Engineer: The target is the 3-keto-5-aminohexanoate cleavage protein from Fulvivirga.

Target sequence: MALHIQAALNGSRSKSDHTNVPVTIQELTQDAAEVVKAGAGSIHLHPRDTLGKETLHPEIVAETLLKLRTKVKVPIGISTGEWIEGPKTPDMIRNWTVLPDFASVNIHEENAVEIISLLRNKGIGVEAGVWTLESAHKLIKMGITDSLRVLIEPMESRVVEAIDNARSIWAELKKNKISTPLLLHGQNETTWKVLTFARAMGLSSRMGFEDTLWLPGGKQAGSNRELVEAALDQVAFLGGDPKF

Starting nanobody, numbered sequentially along the chain: QVQLVESGGGLVQAGDSLRLSCAASGRTSRIYTMAWFRQAPGKEREFVAAILWEPGITYYADSVRGRFTISKDNAKNTVNLRMNSLKSEDTAIYYCAAGGRYLPNFVENPNRYDYWGQGTQVTVSS

Backbone model:
Amino acid sequence: MALHIQAALNGSRSKSDHTNVPVTIQELTQDAAEVVKAGAGSIHLHPRDTLGKETLHPEIVAETLLKLRTKVKVPIGISTGEWIEGPKTPDMIRNWTVLPDFASVNIHEENAVEIISLLRNKGIGVEAGVWTLESAHKLIKMGITDSLRVLIEPMESRVVEAIDNARSIWAELKKNKISTPLLLHGQNETTWKVLTFARAMGLSSRMGFEDTLWLPGGKQAGSNRELVEAALDQVAFLGGDPKF
Amino acid sequence: QVQLVESGGGLVQAGDSLRLSCAASGRTSRIYTMAWFRQAPGKEREFVAAILWEPGITYYADSVRGRFTISKDNAKNTVNLRMNSLKSEDTAIYYCAAGGRYLPNFVENPNRYDYWGQGTQVTVSS
Repeated sequence: MALHIQAALNGSRSKSDHTNVPVTIQELTQDAAEVVKAGAGSIHLHPRDTLGKETLHPEIVAETLLKLRTKVKVPIGISTGEWIEGPKTPDMIRNWTVLPDFASVNIHEENAVEIISLLRNKGIGVEAGVWTLESAHKLIKMGITDSLRVLIEPMESRVVEAIDNARSIWAELKKNKISTPLLLHGQNETTWKVLTFARAMGLSSRMGFEDTLWLPGGKQAGSNRELVEAALDQVAFLGGDPKF
Repeated sequence: QVQLVESGGGLVQAGDSLRLSCAASGRTSRIYTMAWFRQAPGKEREFVAAILWEPGITYYADSVRGRFTISKDNAKNTVNLRMNSLKSEDTAIYYCAAGGRYLPNFVENPNRYDYWGQGTQVTVSS
């Protein structure tokens, strides 16, 4: 799998966080087109209903994916975070008819094994979300070797702590011979330093309004495209291939 | 649907320790983040500490880092705040808060918390 920058368009953010956070299917489609033009290699998003609430409802997932695919050709993935549909999540996934190319699963969640099994049975690529060393141990114990990617996602608010956690997770995966492609990203205050660390480690990374509203210099970003452009410029500045 | 009850506040001397507890009841299966906020007289409510219910990651305001510890007890659905080396500046009403969404990006934002306790007074005298 080629190294790349994934665009994380919205996460759980709303218009109250930033007026240009994409919420509607039209807004998500436009932002997807712009970040791909900027050089994003894949898309991560959280589908929303007409009230802007996160959802995994099959009809909304289908409409969102069909609309995005009119404008972009890169892989498109969505989150299965437990807070979105709670105990209804497995049934929502069972009823999907238009499928994402991949979906992220937070390994620490109690239903992670069930959700991974459902996604694999539908031919959906699994991004295994690992926030902690304990989650890395859980992933290794599951014995799953055919995930699309492992996401190293340190959630610490301080850069040193986030990088220490990311390093520990990375080392545990390598010690246990996990050959699955890795993607490393931070959020908020850690976003840009973790991107630099991911590049130094030869890992894919992620950028977008899900993770930060701010450009590296502290100016508020106007769009997901600006964030992706800044991420790609920062990677190229470190001597990497612009395509990563 | 979720009720939060704080306990453990009181009057202490500077340098002392104090432990606050917050018990959650009701529909607690939808709680993903719990936090402590505080409000001193004449000031705005400020973030103190938060914990993600799973996987237990903690966050602290800079003013309390190293002195305060947030922890949880899954069996009792409680969150605790152990406050060491208390200063007069720590005098405030302490509020427990709980959020129905996992949002580590927003732990410091009081508007992201759906449920609030009534508060417990902590007074630190010199």

Analyst: Every structure and binding effect here is computed, and none is measured.

Engineer: The first round is Y59H. The binder's Tyr59, in CDR2, hydrogen-bonds to the backbone of target Met155 and rests against Ser157. How does predicted affinity change?

Analyst: It falls. Histidine hardly reaches either residue, although binder Arg65 gains a hydrogen bond to Ser157. The shorter ring probably cannot span the gap to the backbone.

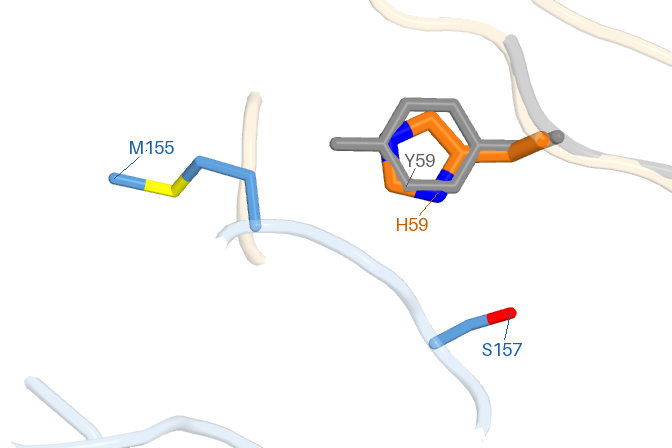
Y59H beside Met155 and Ser157, with the old side chain gray, the new one orange and target residues blue. Throughout, dashed lines are the polar contacts of just the one model drawn; only those that persist from model to model count as bonds in the text.

Engineer: R112P replaces a CDR3 arginine that forms a salt bridge with target Asp17. Is complex formation favoured or disfavoured?

Analyst: Neither, by prediction. Proline makes no lasting target contact, which suggests that arginine's bridge contributes little overall. The starting design remains the current lead.

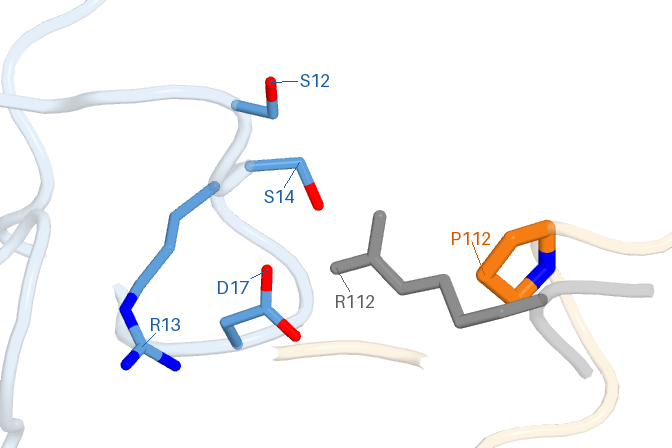
R112P with target Ser12, Arg13, Ser14 and Asp17.

Engineer: Y59L puts leucine where tyrosine meets target Met155 and Ser157. Does this variant hold on more tightly?

Analyst: Seemingly not; its predicted grip loosens sharply. No reliable bound arrangement emerges. Leucine has neither the reach nor a hydrogen-bonding group, which may explain the loss.

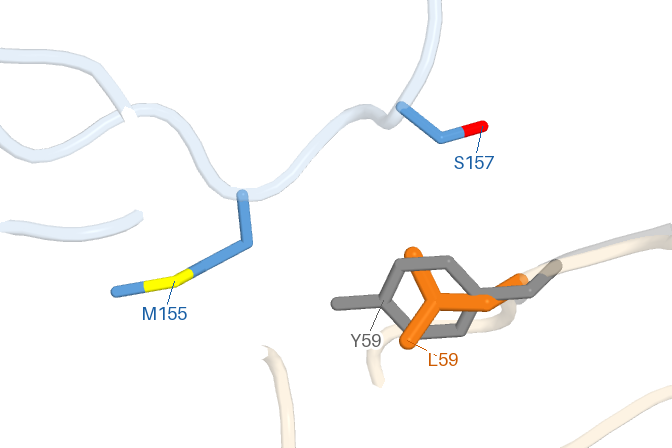
Y59L with target Met155 and Ser157.

Engineer: Rate Y32K, in CDR1, where the binder's tyrosine lies against target Trp83.

Analyst: Harmful to predicted binding, most likely. Lysine trades that contact for a salt bridge with target Glu82. The charge pair apparently cannot make up for the lost aromatic packing.

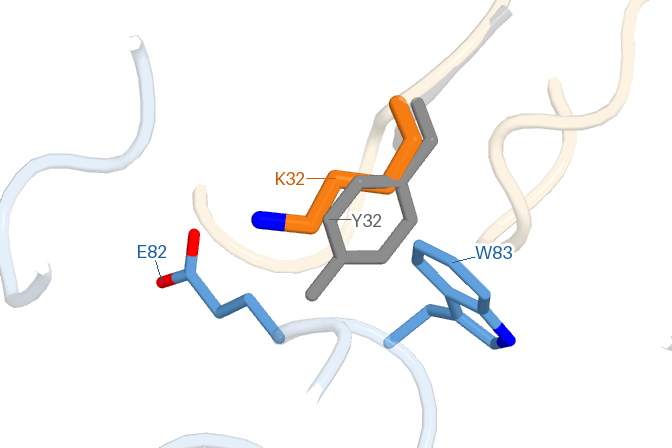
Y32K with target Glu82 and Trp83.

Engineer: Ile57, in CDR2, nestles against target Trp131, Thr132 and Met155. Does the nanobody bind better with I57W?

Analyst: No, far worse in the prediction. Its placement on the target becomes uncertain, so I can only infer that the indole is too bulky here.

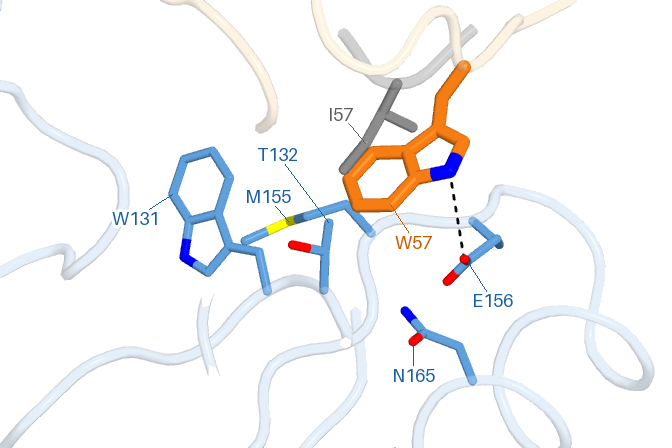
I57W with target Trp131, Thr132, Met155, Glu156 and Asn165.

Engineer: Does P104V improve complementarity? This CDR3 proline touches target Met155.

Analyst: Yes, predicted binding improves, and this becomes the current lead. Valine keeps Met155 and adds target Gln187. Binder Tyr102 gains a hydrogen bond to target His108, and binder Arg101 a salt bridge with target Glu54. A compact branched side chain may fill the space better while letting the loop settle.

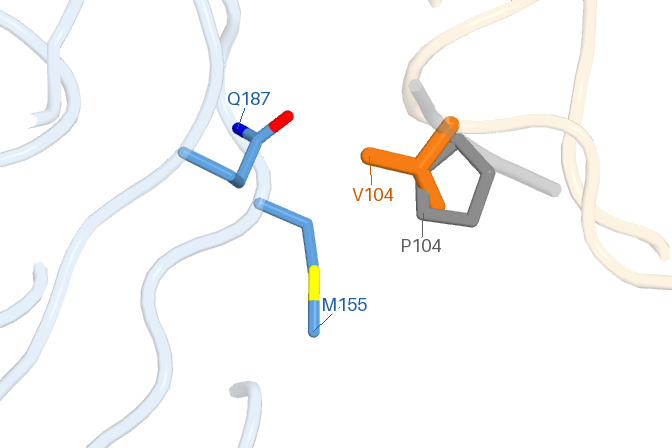
P104V with target Met155 and Gln187.

Engineer: On that lead, Y102F changes the CDR3 tyrosine that contacts target Trp83 and Trp131 and hydrogen-bonds to His108. What happens to predicted affinity?

Analyst: It falls steeply. Phenylalanine retains both tryptophans but cannot make the hydrogen bond. Binder Arg30 also loses its bond to the Trp83 backbone, and Val104 leaves Gln187. The hydroxyl likely helps position the loop.

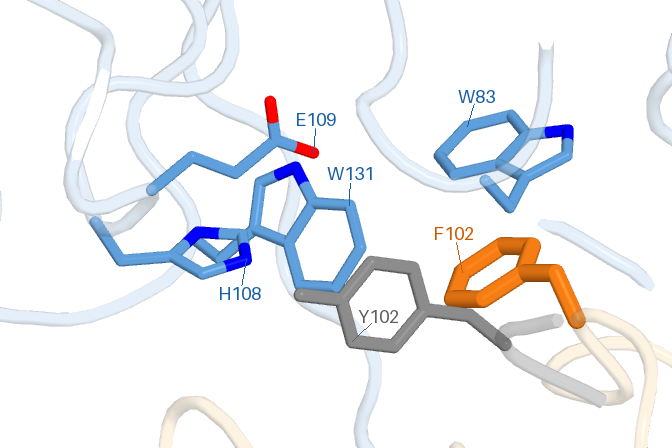
Y102F with target Trp83, His108, Glu109 and Trp131.

Engineer: Y59F removes the hydroxyl from the tyrosine bonded to target Met155's backbone. Does that favour the complex?

Analyst: It is strongly disfavoured in the model. The ring only grazes Met155 and Ser157. Together with histidine and leucine, this suggests the site needs a hydrogen-bond donor at tyrosine's full reach.

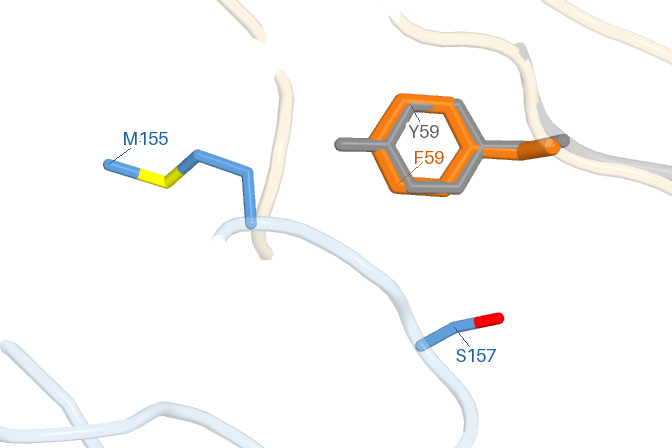
Y59F with target Met155 and Ser157.

Engineer: In the current lead, Ile57 touches target Thr132 and Met155. Does the I57M variant hold on more tightly?

Analyst: Seemingly not; the modelled grip loosens. Methionine keeps Met155 but swaps Thr132 for target Glu156. As with tryptophan, a longer side chain seems to fit less well than compact isoleucine.

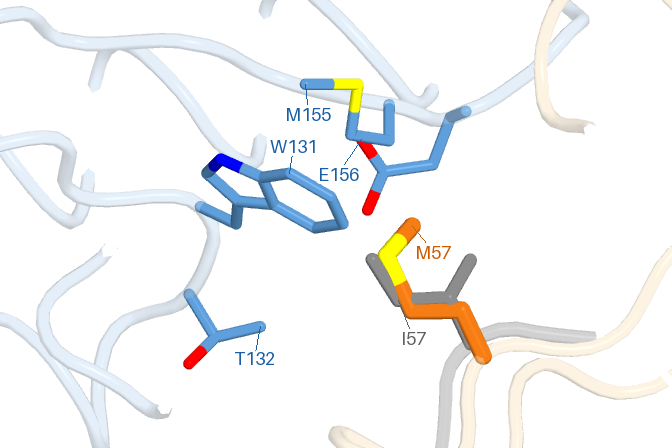
I57M with target Trp131, Thr132, Met155 and Glu156.

Engineer: How do you rate V104L, at the valine touching target Met155 and Gln187?

Analyst: Most likely very harmful to predicted binding. Leucine retains Met155 but meets target Trp131 instead of Gln187. Both side chains are hydrophobic, so the difference probably lies in length and branching.

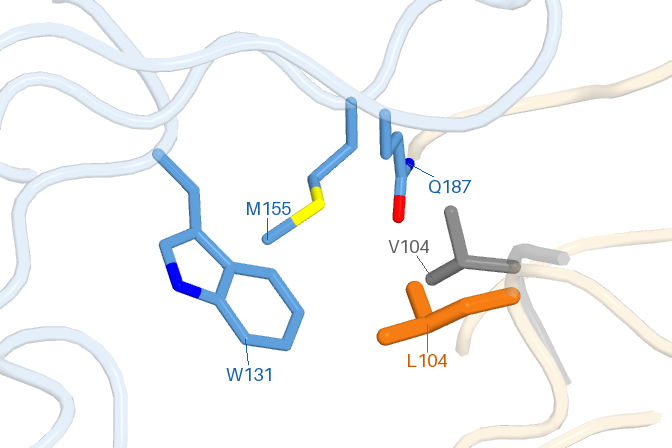
V104L with target Trp131, Met155 and Gln187.

Engineer: The lead's Tyr32 sits against target Glu82 and Trp83. Is binding better with Y32A?

Analyst: No, it is predicted to be much worse. The model finds no dependable way to seat the binder. A methyl group presumably leaves empty the space that the ring filled.

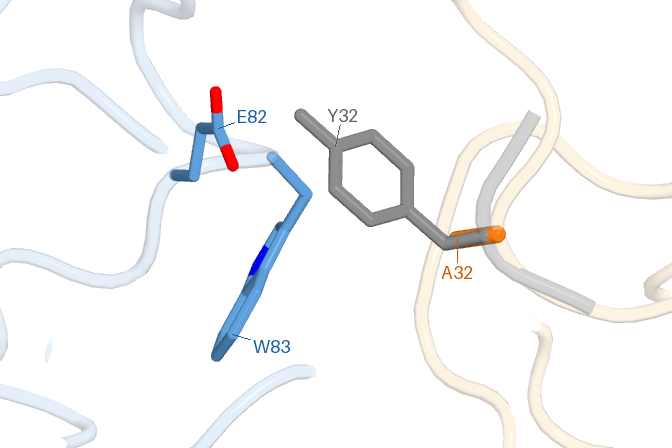
Y32A with target Glu82 and Trp83.

Engineer: Y32N places a small amide at that same contact with Glu82 and Trp83. Does complementarity improve?

Analyst: No, predicted binding worsens. Asparagine keeps no steady hold on the target, and binder Arg30 loses its bond to Trp83. In CDR3, Val104 and Asn105 lose packing against target Gln187 and Asn188, respectively. All the replacements here point to a need for the aromatic ring.

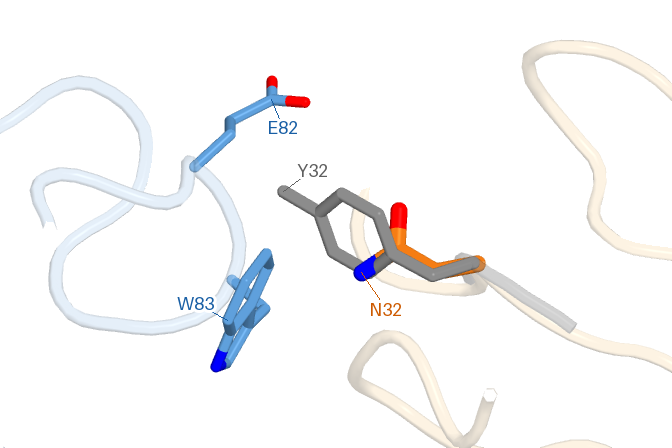
Y32N with target Glu82 and Trp83.

Engineer: Describe the change in predicted affinity from R112K, at the arginine paired with target Asp17.

Analyst: It rises, making this the current lead, with Val104 carried along. Lysine preserves the salt bridge. Elsewhere, binder Ile57 regains target Trp131, and binder Asp62 pairs again with target Arg158. Since proline gave up the Asp17 bridge at no apparent cost, that bridge does not explain the gain; a subtle shift in seating might.

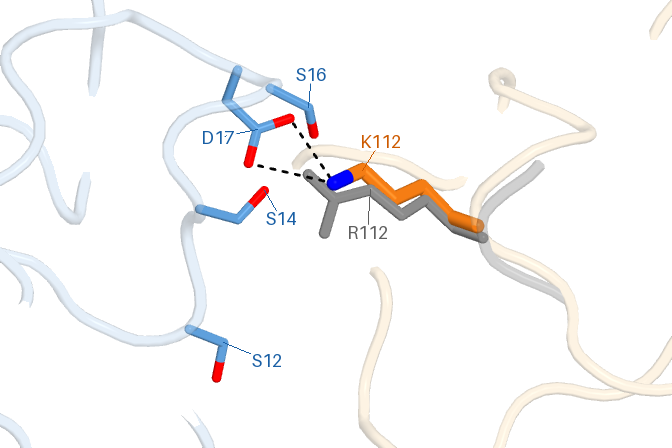
R112K with target Ser12, Ser14, Ser16 and Asp17.

Engineer: On this lead, Tyr102 still contacts target Trp83, Trp131 and His108. Is complex formation favoured by Y102F here?

Analyst: Heavily disfavoured, by prediction. This time phenylalanine has no stable target contact, and binder Asn105 slips off target Gln187. A large loss in both backgrounds supports the hydroxyl as an anchor.

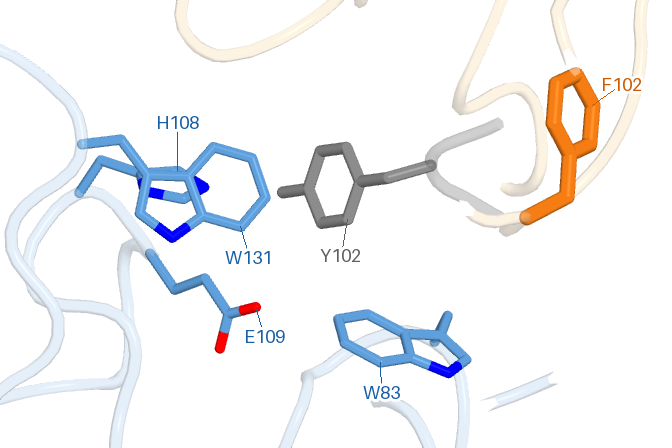
Y102F with target Trp83, His108, Glu109 and Trp131.

Engineer: The binder's Glu54, in CDR2, only brushes target His108. Does the E54I variant hold on more tightly?

Analyst: Seemingly not; its predicted grip stays similar, so the lead stands. Isoleucine settles against His108, while binder Tyr32 and Tyr102 gain hydrogen bonds to target Glu82 and Glu109, respectively. However, the Ile57 contact with Trp131 and the Asp62 bridge to Arg158 disappear. The gains and losses may cancel.

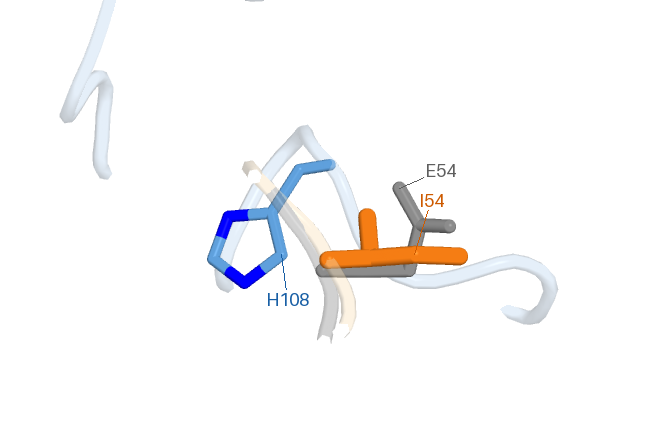
E54I with target His108.

Engineer: Rate P55A. This CDR2 proline fits against target His108, Trp131 and Thr132.

Analyst: Very harmful to modelled binding, most likely. Alanine keeps His108 and Trp131 but loses Thr132. Proline's ring probably supplies both packing surface and a stiff loop shape.

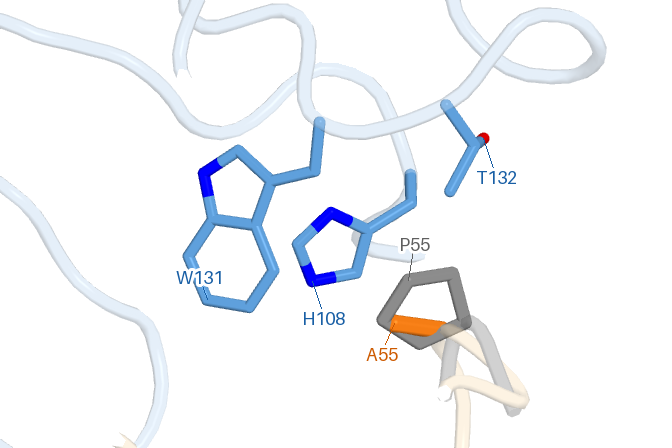
P55A with target His108, Trp131 and Thr132.

Engineer: Which design is best overall?

Analyst: The P104V/R112K variant, predicted to bind far better than the start, with a confidently modelled interface.

Final sequence: QVQLVESGGGLVQAGDSLRLSCAASGRTSRIYTMAWFRQAPGKEREFVAAILWEPGITYYADSVRGRFTISKDNAKNTVNLRMNSLKSEDTAIYYCAAGGRYLVNFVENPNKYDYWGQGTQVTVSS

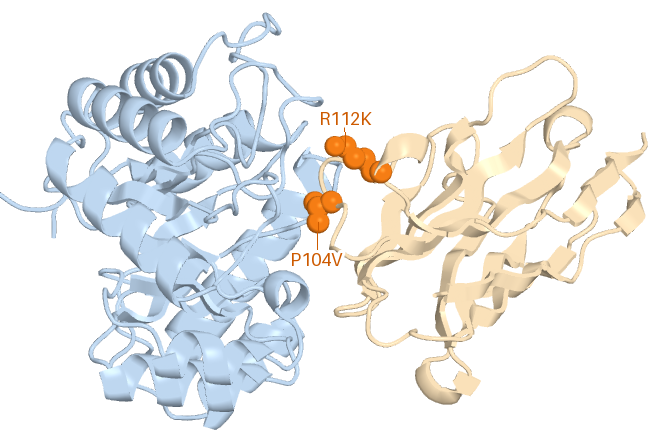
The final complex, with the target pale blue, the binder pale orange and the changed side chains as orange spheres.

Engineer: What does this target want from a binder?

Analyst: The predictions favour close packing around target Trp83, Trp131 and Met155, secured by well-placed hydrogen bonds. On the binder, that means an aromatic ring at 32 against Trp83, and tyrosines at 59 and 102 bonding to the Met155 backbone and His108. It also means compact hydrophobic shapes: proline at 55, isoleucine at 57 and valine at 104. Lysine is preferred at 112, opposite Asp17, while 54 tolerates glutamate or isoleucine. Binder Arg30, Leu52 and Asn105 also make contacts, though no round tests them.

The predictions argue against removing the hydroxyl at 59 or 102, lengthening 57 or 104, shrinking 32 or 55, and trading the ring at 32 for a salt bridge.